Nanobody variants against a FeoA domain-containing protein

The target, a FeoA domain-containing protein from Bowdeniella nasicola: MTLAQLIAAAPRRGLHRRLPAGSLRITDIDVVPAARLRVREMGLRVGQVIRIAQRGAFGGLVLAIGTSRVAIDRATAQHISVEEIQP

The starting nanobody, numbered sequentially along its chain: QVQLVESGGGLVQPGGSLRLSCAASGSTSSVLVYGWYRQAPGEQRESVASMYLLFGTDYADSVKGRFTISRDNAKNTVALQMNSLKPEDTAVYYCHAGAGSRSSFNDYWGQGTQVTVSS

In silico complex, binder last:
Amino acid sequence: MTLAQLIAAAPRRGLHRRLPAGSLRITDIDVVPAARLRVREMGLRVGQVIRIAQRGAFGGLVLAIGTSRVAIDRATAQHISVEEIQP
Amino acid sequence: QVQLVESGGGLVQPGGSLRLSCAASGSTSSVLVYGWYRQAPGEQRESVASMYLLFGTDYADSVKGRFTISRDNAKNTVALQMNSLKPEDTAVYYCHAGAGSRSSFNDYWGQGTQVTVSS
Repeated sequence: MTLAQLIAAAPRRGLHRRLPAGSLRITDIDVVPAARLRVREMGLRVGQVIRIAQRGAFGGLVLAIGTSRVAIDRATAQHISVEEIQP
Repeated sequence: QVQLVESGGGLVQPGGSLRLSCAASGSTSSVLVYGWYRQAPGEQRESVASMYLLFGTDYADSVKGRFTISRDNAKNTVALQMNSLKPEDTAVYYCHAGAGSRSSFNDYWGQGTQVTVSS
């Protein structure tokens, strides 16, 4: 499931409590070649654990990667696949 | 810690153009996304355009092909070029900056600039 699909499936209440609260693991990244190095250097790599910190506009997202924040556009969110991590 | 000041609003006829400008100051090196939002009377504030500084841009479907978000050479000014304006574009337009630090992410807003499209 991509980050974009995960957010589109979330209940719409208008409150930040509706973001997935748990950790996610990146399972696939299918970005254009020009973006691959940049994406990896920002910590967006297969196996990386992330959280969704905030919704951005138009399906954009702010991701938490350890102590860092990354803001990605909708197109990038459509090309990153994740799975939920269960306790 | 980020201050935003909009300019360039005004009255224009349908089909006309306007260019909005947003001057950013303060801790601008921490900004990850700039955007333009708008709010018509009695409506909720809605997203118009976003520029993710390390990635791409996104637009509302209603403005695609007509509006363009950009940064100028100074890098502390964000613009919204608005072409083929319609009465439905009438609103107060707000500049937005999303800035991140180690464990936080904050939203910053300008005071807004009025755009009125009327025949």

All structures and binding outcomes here come from computer prediction, not from measurement.

What happens when the binder takes L32->V in CDR1, F55->W in CDR2, and R102->Y and S104->F in CDR3?

Prediction: The modelled interface deteriorates, and the variant cannot be placed reliably. Binder L32 originally rests against target R69 and A71, and F55 among target V39, M42, A71, I72, D73 and T76, while R102 and S104 only graze the target. Tryptophan may crowd that largely nonpolar patch, but no single change can be blamed.

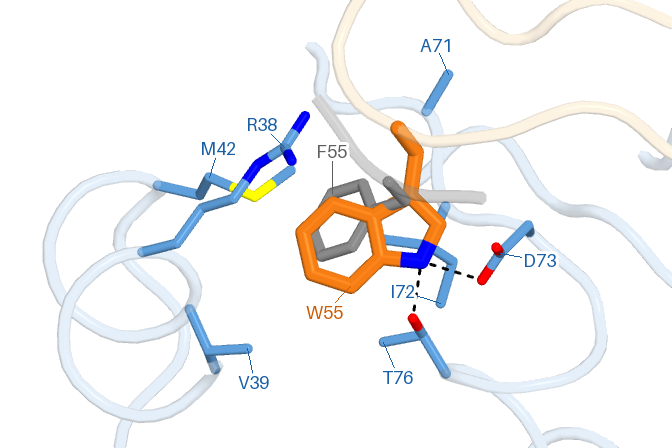
Binder F55->W near target V39, M42, I72 and T76, with the old side chain gray, the new one orange and target residues blue. Only one of the repeated predictions is pictured each time, with dashes for its possible hydrogen bonds; a bond that most other predictions lack is treated as absent in the text.

What does F105->W in CDR3 do alone?

Prediction: It is predicted to impair binding. The phenylalanine lies against the target's strand residues Q54 and V62, and with tryptophan no dependable binding position emerges. The larger ring may not fit there.

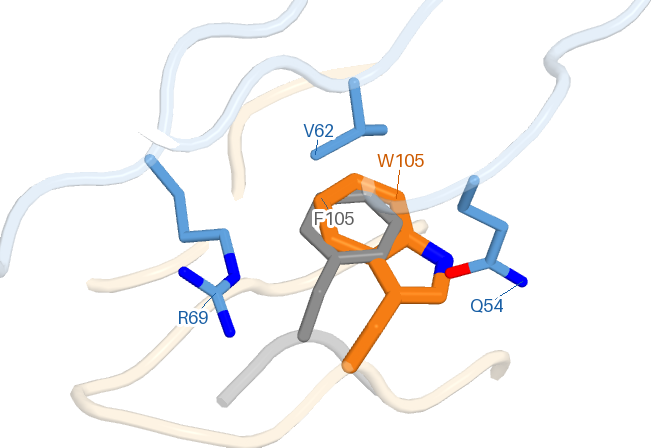
Binder F105->W with target Q54, V62 and R69.

How does G100->A in CDR3 fare?

Prediction: The modelled interface improves, and this variant becomes the working design. Glycine has no lasting contact, whereas alanine's methyl group reaches target R69. Elsewhere, binder S50 meets target F58 and binder D58 forms a salt bridge with target R74, so alanine may also help by steadying the loop and the overall fit.

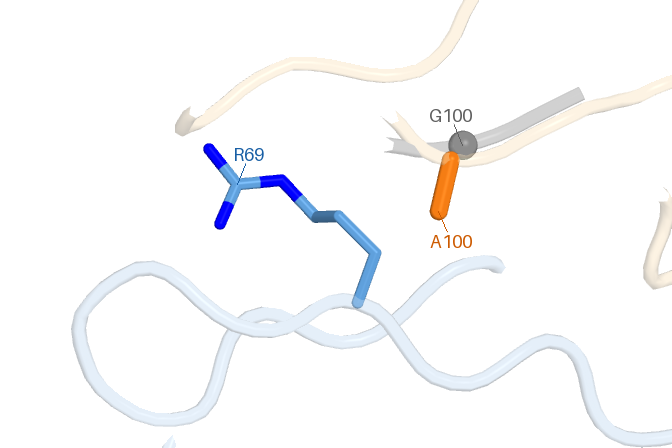
Binder G100->A with target R69.

What follows from Y59->L in CDR2?

Prediction: This change is predicted to impair binding and is dropped. Both side chains merely brush target F58, so the contacts do not explain the loss.

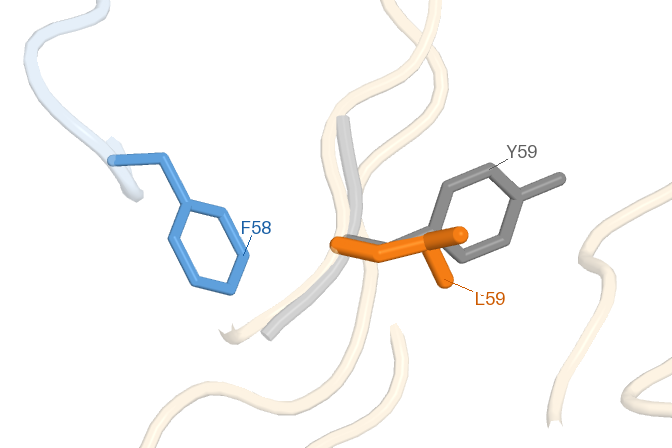
Binder Y59->L with target F58.

What is the effect of F105->I in CDR3?

Prediction: The modelled interface deteriorates sharply, leaving no trustworthy placement. In the working design, the ring covers target Q54, V62, R69 and A71. Isoleucine is nonpolar but shorter and branched; taken with the tryptophan result, this suggests that the site selects for phenylalanine's size and flat shape.

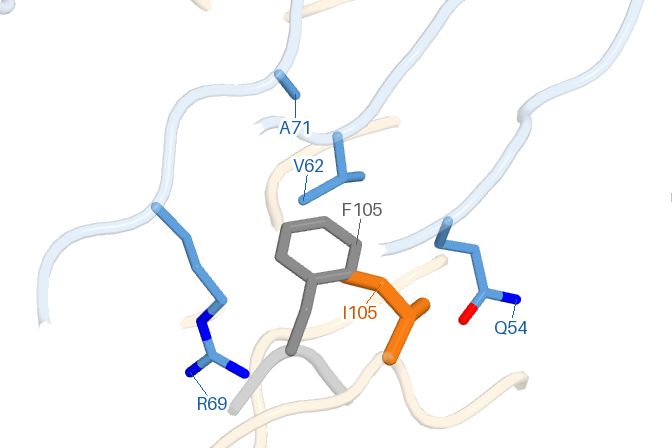
Binder F105->I with target Q54, V62, R69 and A71.

What about S50->D in CDR2?

Prediction: Aspartate is predicted to impair binding severely, and the complex becomes uncertain. The serine sits against F58, on a target loop. Burying a negative charge beside that aromatic ring is probably costly.

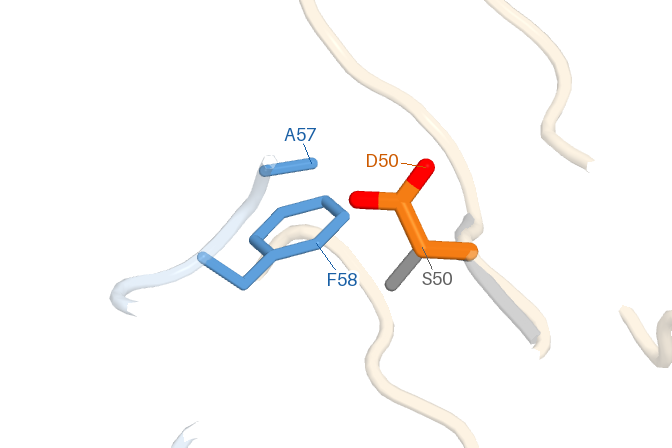
Binder S50->D, overlaid on the working design's pose, with target A57 and F58.

How do L32->M in CDR1, Y52->K and F55->L in CDR2, and F105->Y in CDR3 behave together?

Prediction: The modelled interface deteriorates greatly, with no reliable arrangement. Binder Y52 normally hydrogen-bonds to the backbone of target A57 and lies against G60, A71, I72 and D73. The variant removes this ring and that of binder F55, adds a hydroxyl at 105, and replaces a leucine touching target V70 and A71. Losing the rings is a plausible cause, though untested separately here.

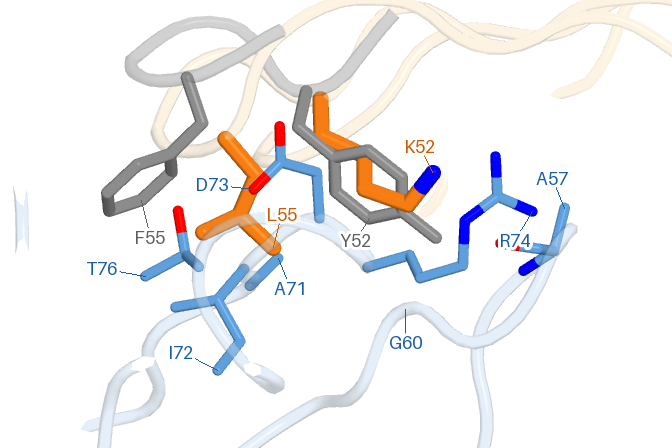
Binder F55->L and Y52->K, overlaid on the working design's pose, with target A57, A71, I72, D73 and T76.

What comes of Y52->E in CDR2 with A100->G, S103->N and S104->G in CDR3?

Prediction: The combination is predicted to impair binding heavily, and its position on the target is unresolved. Glutamate replaces the tyrosine near target D73, where like charges could repel. The other changes all border target R69, which binder A100 touches, S104 skims and S103 hydrogen-bonds through its backbone. Their separate effects are unknown.

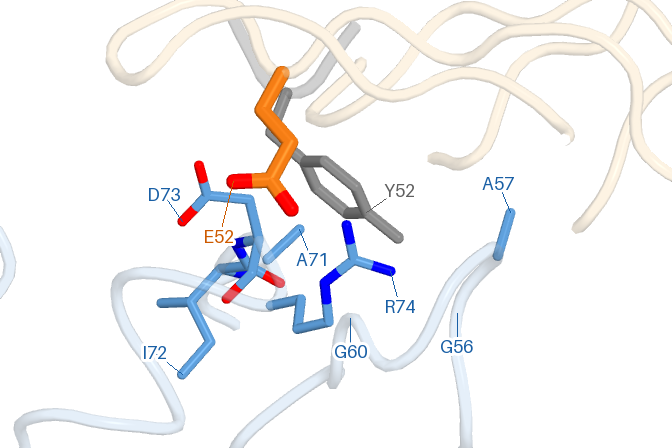
Binder Y52->E, overlaid on the working design's pose, with target A57, G60, I72 and D73.

What does L54->G do in CDR2?

Prediction: The modelled interface deteriorates badly, and no convincing complex forms. The leucine leans on M42 in a target helix, while its backbone hydrogen-bonds to target R38. Glycine gives up the nonpolar contact and may loosen the loop.

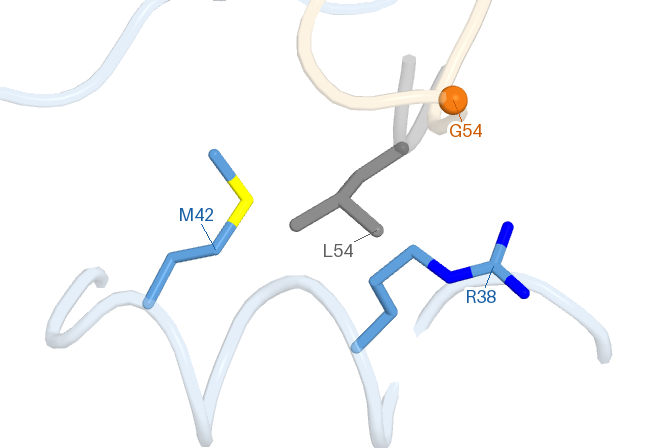
Binder L54->G with target R38 and M42.

How does Y52->W in CDR2 turn out?

Prediction: Tryptophan is predicted to impair binding greatly, with no credible placement. Though aromatic, it is wider than tyrosine and lacks a hydroxyl, so it probably cannot both fit beside target G60 and A71 and keep the hydrogen bond to A57.

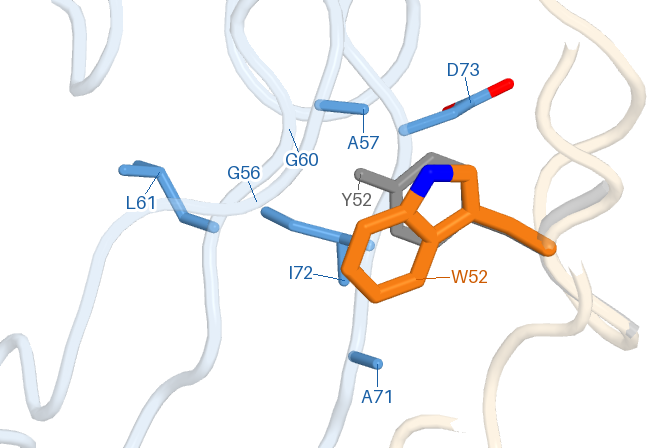
Binder Y52->W, overlaid on the working design's pose, with target A57, G60, A71 and D73.

What happens with D58->Y in CDR2?

Prediction: The modelled interface improves greatly, and the change joins the working design. The aspartate touches target F58 and forms a salt bridge with R74, but sits near the equally negative target D73. Tyrosine lies against all three and hydrogen-bonds to D73 and the backbone of target A75. Broader contact and relief from repulsion appear to outweigh the lost salt bridge.

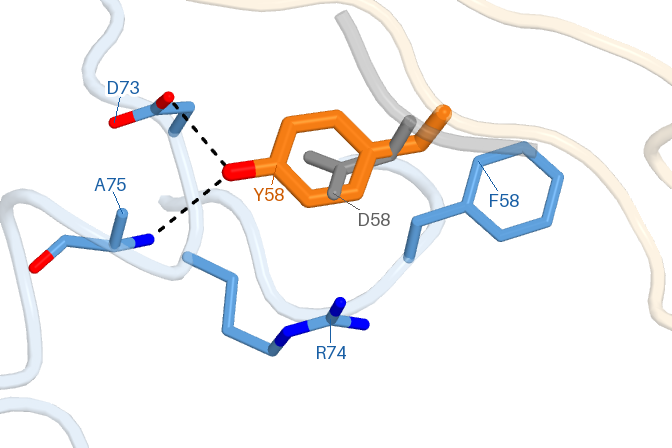
Binder D58->Y with target F58, D73, R74 and A75.

And L54->F in CDR2?

Prediction: Phenylalanine is predicted to improve binding and is carried forward. Like leucine, it contacts target R38 and M42, and the backbone hydrogen bond to R38, absent from the preceding model, returns. Together with the glycine result, this suggests that the helix rewards a large nonpolar side chain.

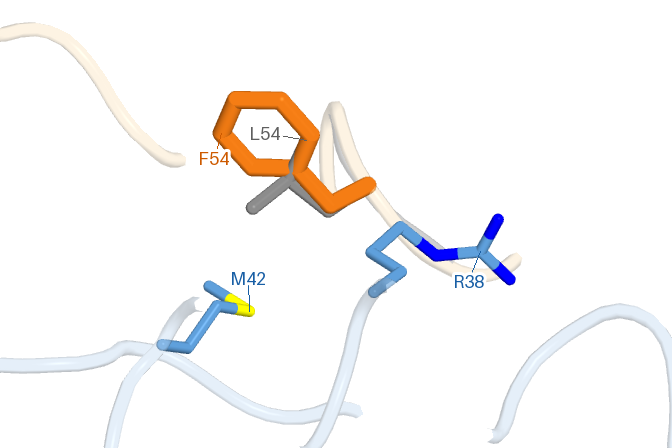
Binder L54->F with target R38 and M42.

What is the result of Y52->H in CDR2?

Prediction: The modelled interface deteriorates steeply, and the binder's position becomes doubtful. Histidine is shorter and may neither reach the backbone of target A57 nor cover G60, A71, I72 and D73. With tryptophan also disfavored, a ring alone seems insufficient.

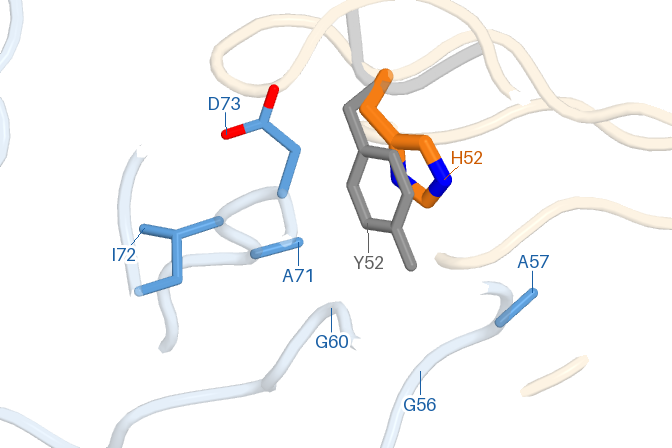
Binder Y52->H, overlaid on the working design's pose, with target A57, G60, A71 and D73.

What does S101->G do in CDR3?

Prediction: The modelled interface is essentially unchanged, and the working design keeps serine. Either residue makes only glancing contact with target T67, so this side chain probably contributes little.

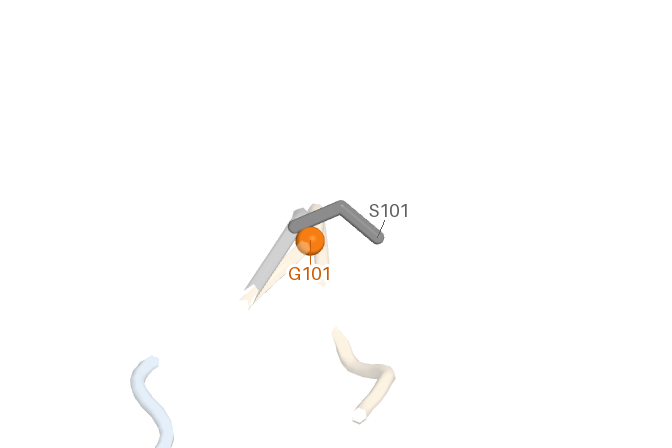
Binder S101->G, with no target residue close enough to be drawn.

How do L32->Q and V33->I in CDR1, G56->A in CDR2 and S103->G in CDR3 fare together?

Prediction: They are predicted to improve binding, and all enter the working design. Binder Q32 keeps leucine's contact with target A71, gives up V70, and adds hydrogen bonds to the backbone of R69 and A71; an amide suits such exposed strand backbone. Binder I33 reaches target A71, where valine has no steady contact. The backbone hydrogen bonds from binder 56 to target D73 and from 103 to T67 and R69 persist, while binder D107 loses its bond to target Q54. The CDR1 contacts may explain the gain, but no variant isolates them.

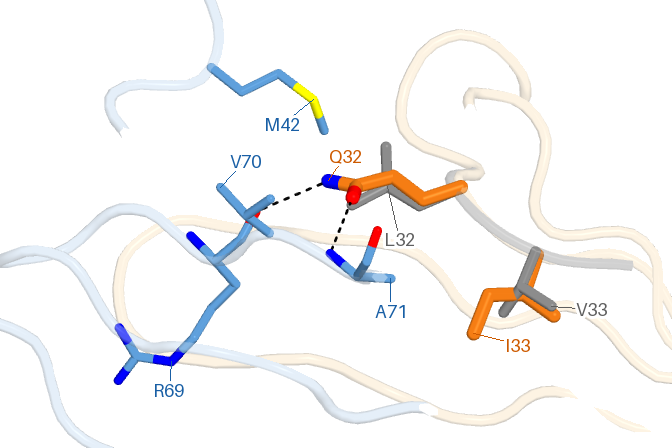
Binder L32->Q and V33->I with target R69, V70 and A71.

What follows from S50->I in CDR2?

Prediction: The modelled interface is about as good as before, and serine stays. Isoleucine touches target A57 as well as F58, but binder Y52 loses contact with target A71, perhaps offsetting the gain. Aspartate's problem therefore seems to be charge more than size.

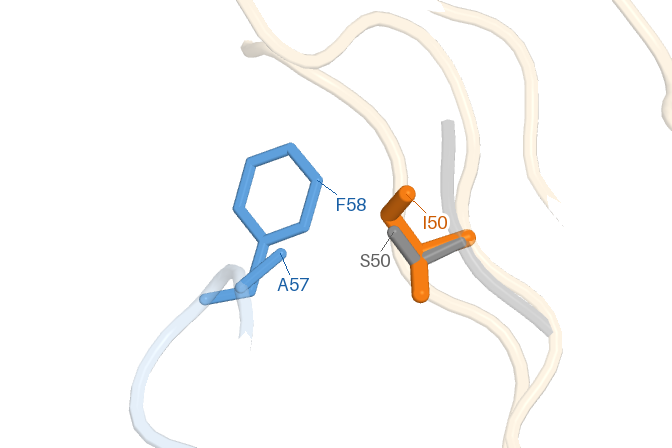
Binder S50->I with target A57 and F58.

The best design overall carries L32->Q, V33->I, L54->F, G56->A, D58->Y, G100->A and S103->G. Its interface is modelled with confidence, and it is predicted to bind far better than the starting nanobody.

Its sequence: QVQLVESGGGLVQPGGSLRLSCAASGSTSSVQIYGWYRQAPGEQRESVASMYLFFATYYADSVKGRFTISRDNAKNTVALQMNSLKPEDTAVYYCHAGAASRGSFNDYWGQGTQVTVSS

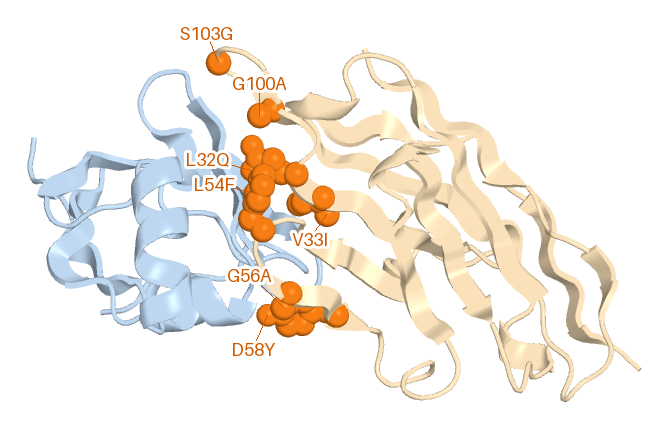
The whole final complex, with the target pale blue, the binder pale orange and side chains that differ from the start as orange spheres.

What does this target want from a binder?

The predictions favor an aromatic CDR2: tyrosine at 52 to bond with the backbone of target A57, phenylalanine at 54 against target R38 and M42, and tyrosine at 58 to span target F58, D73 and R74 without a negative charge. The best design also keeps phenylalanine at 55 against target V39, M42 and I72, though its replacements were tried only in groups. Along the target's strands, the predictions favor phenylalanine at binder 105 and alanine over glycine at 100, with glutamine at 32 and isoleucine at 33 supported only as part of a combination. Backbone hydrogen bonds from binder 54, 56 and 103 complete the interface.

They disfavor other rings at binder 52, tryptophan or isoleucine at 105, glycine at 54, leucine at 59, and aspartate at 50 or 58.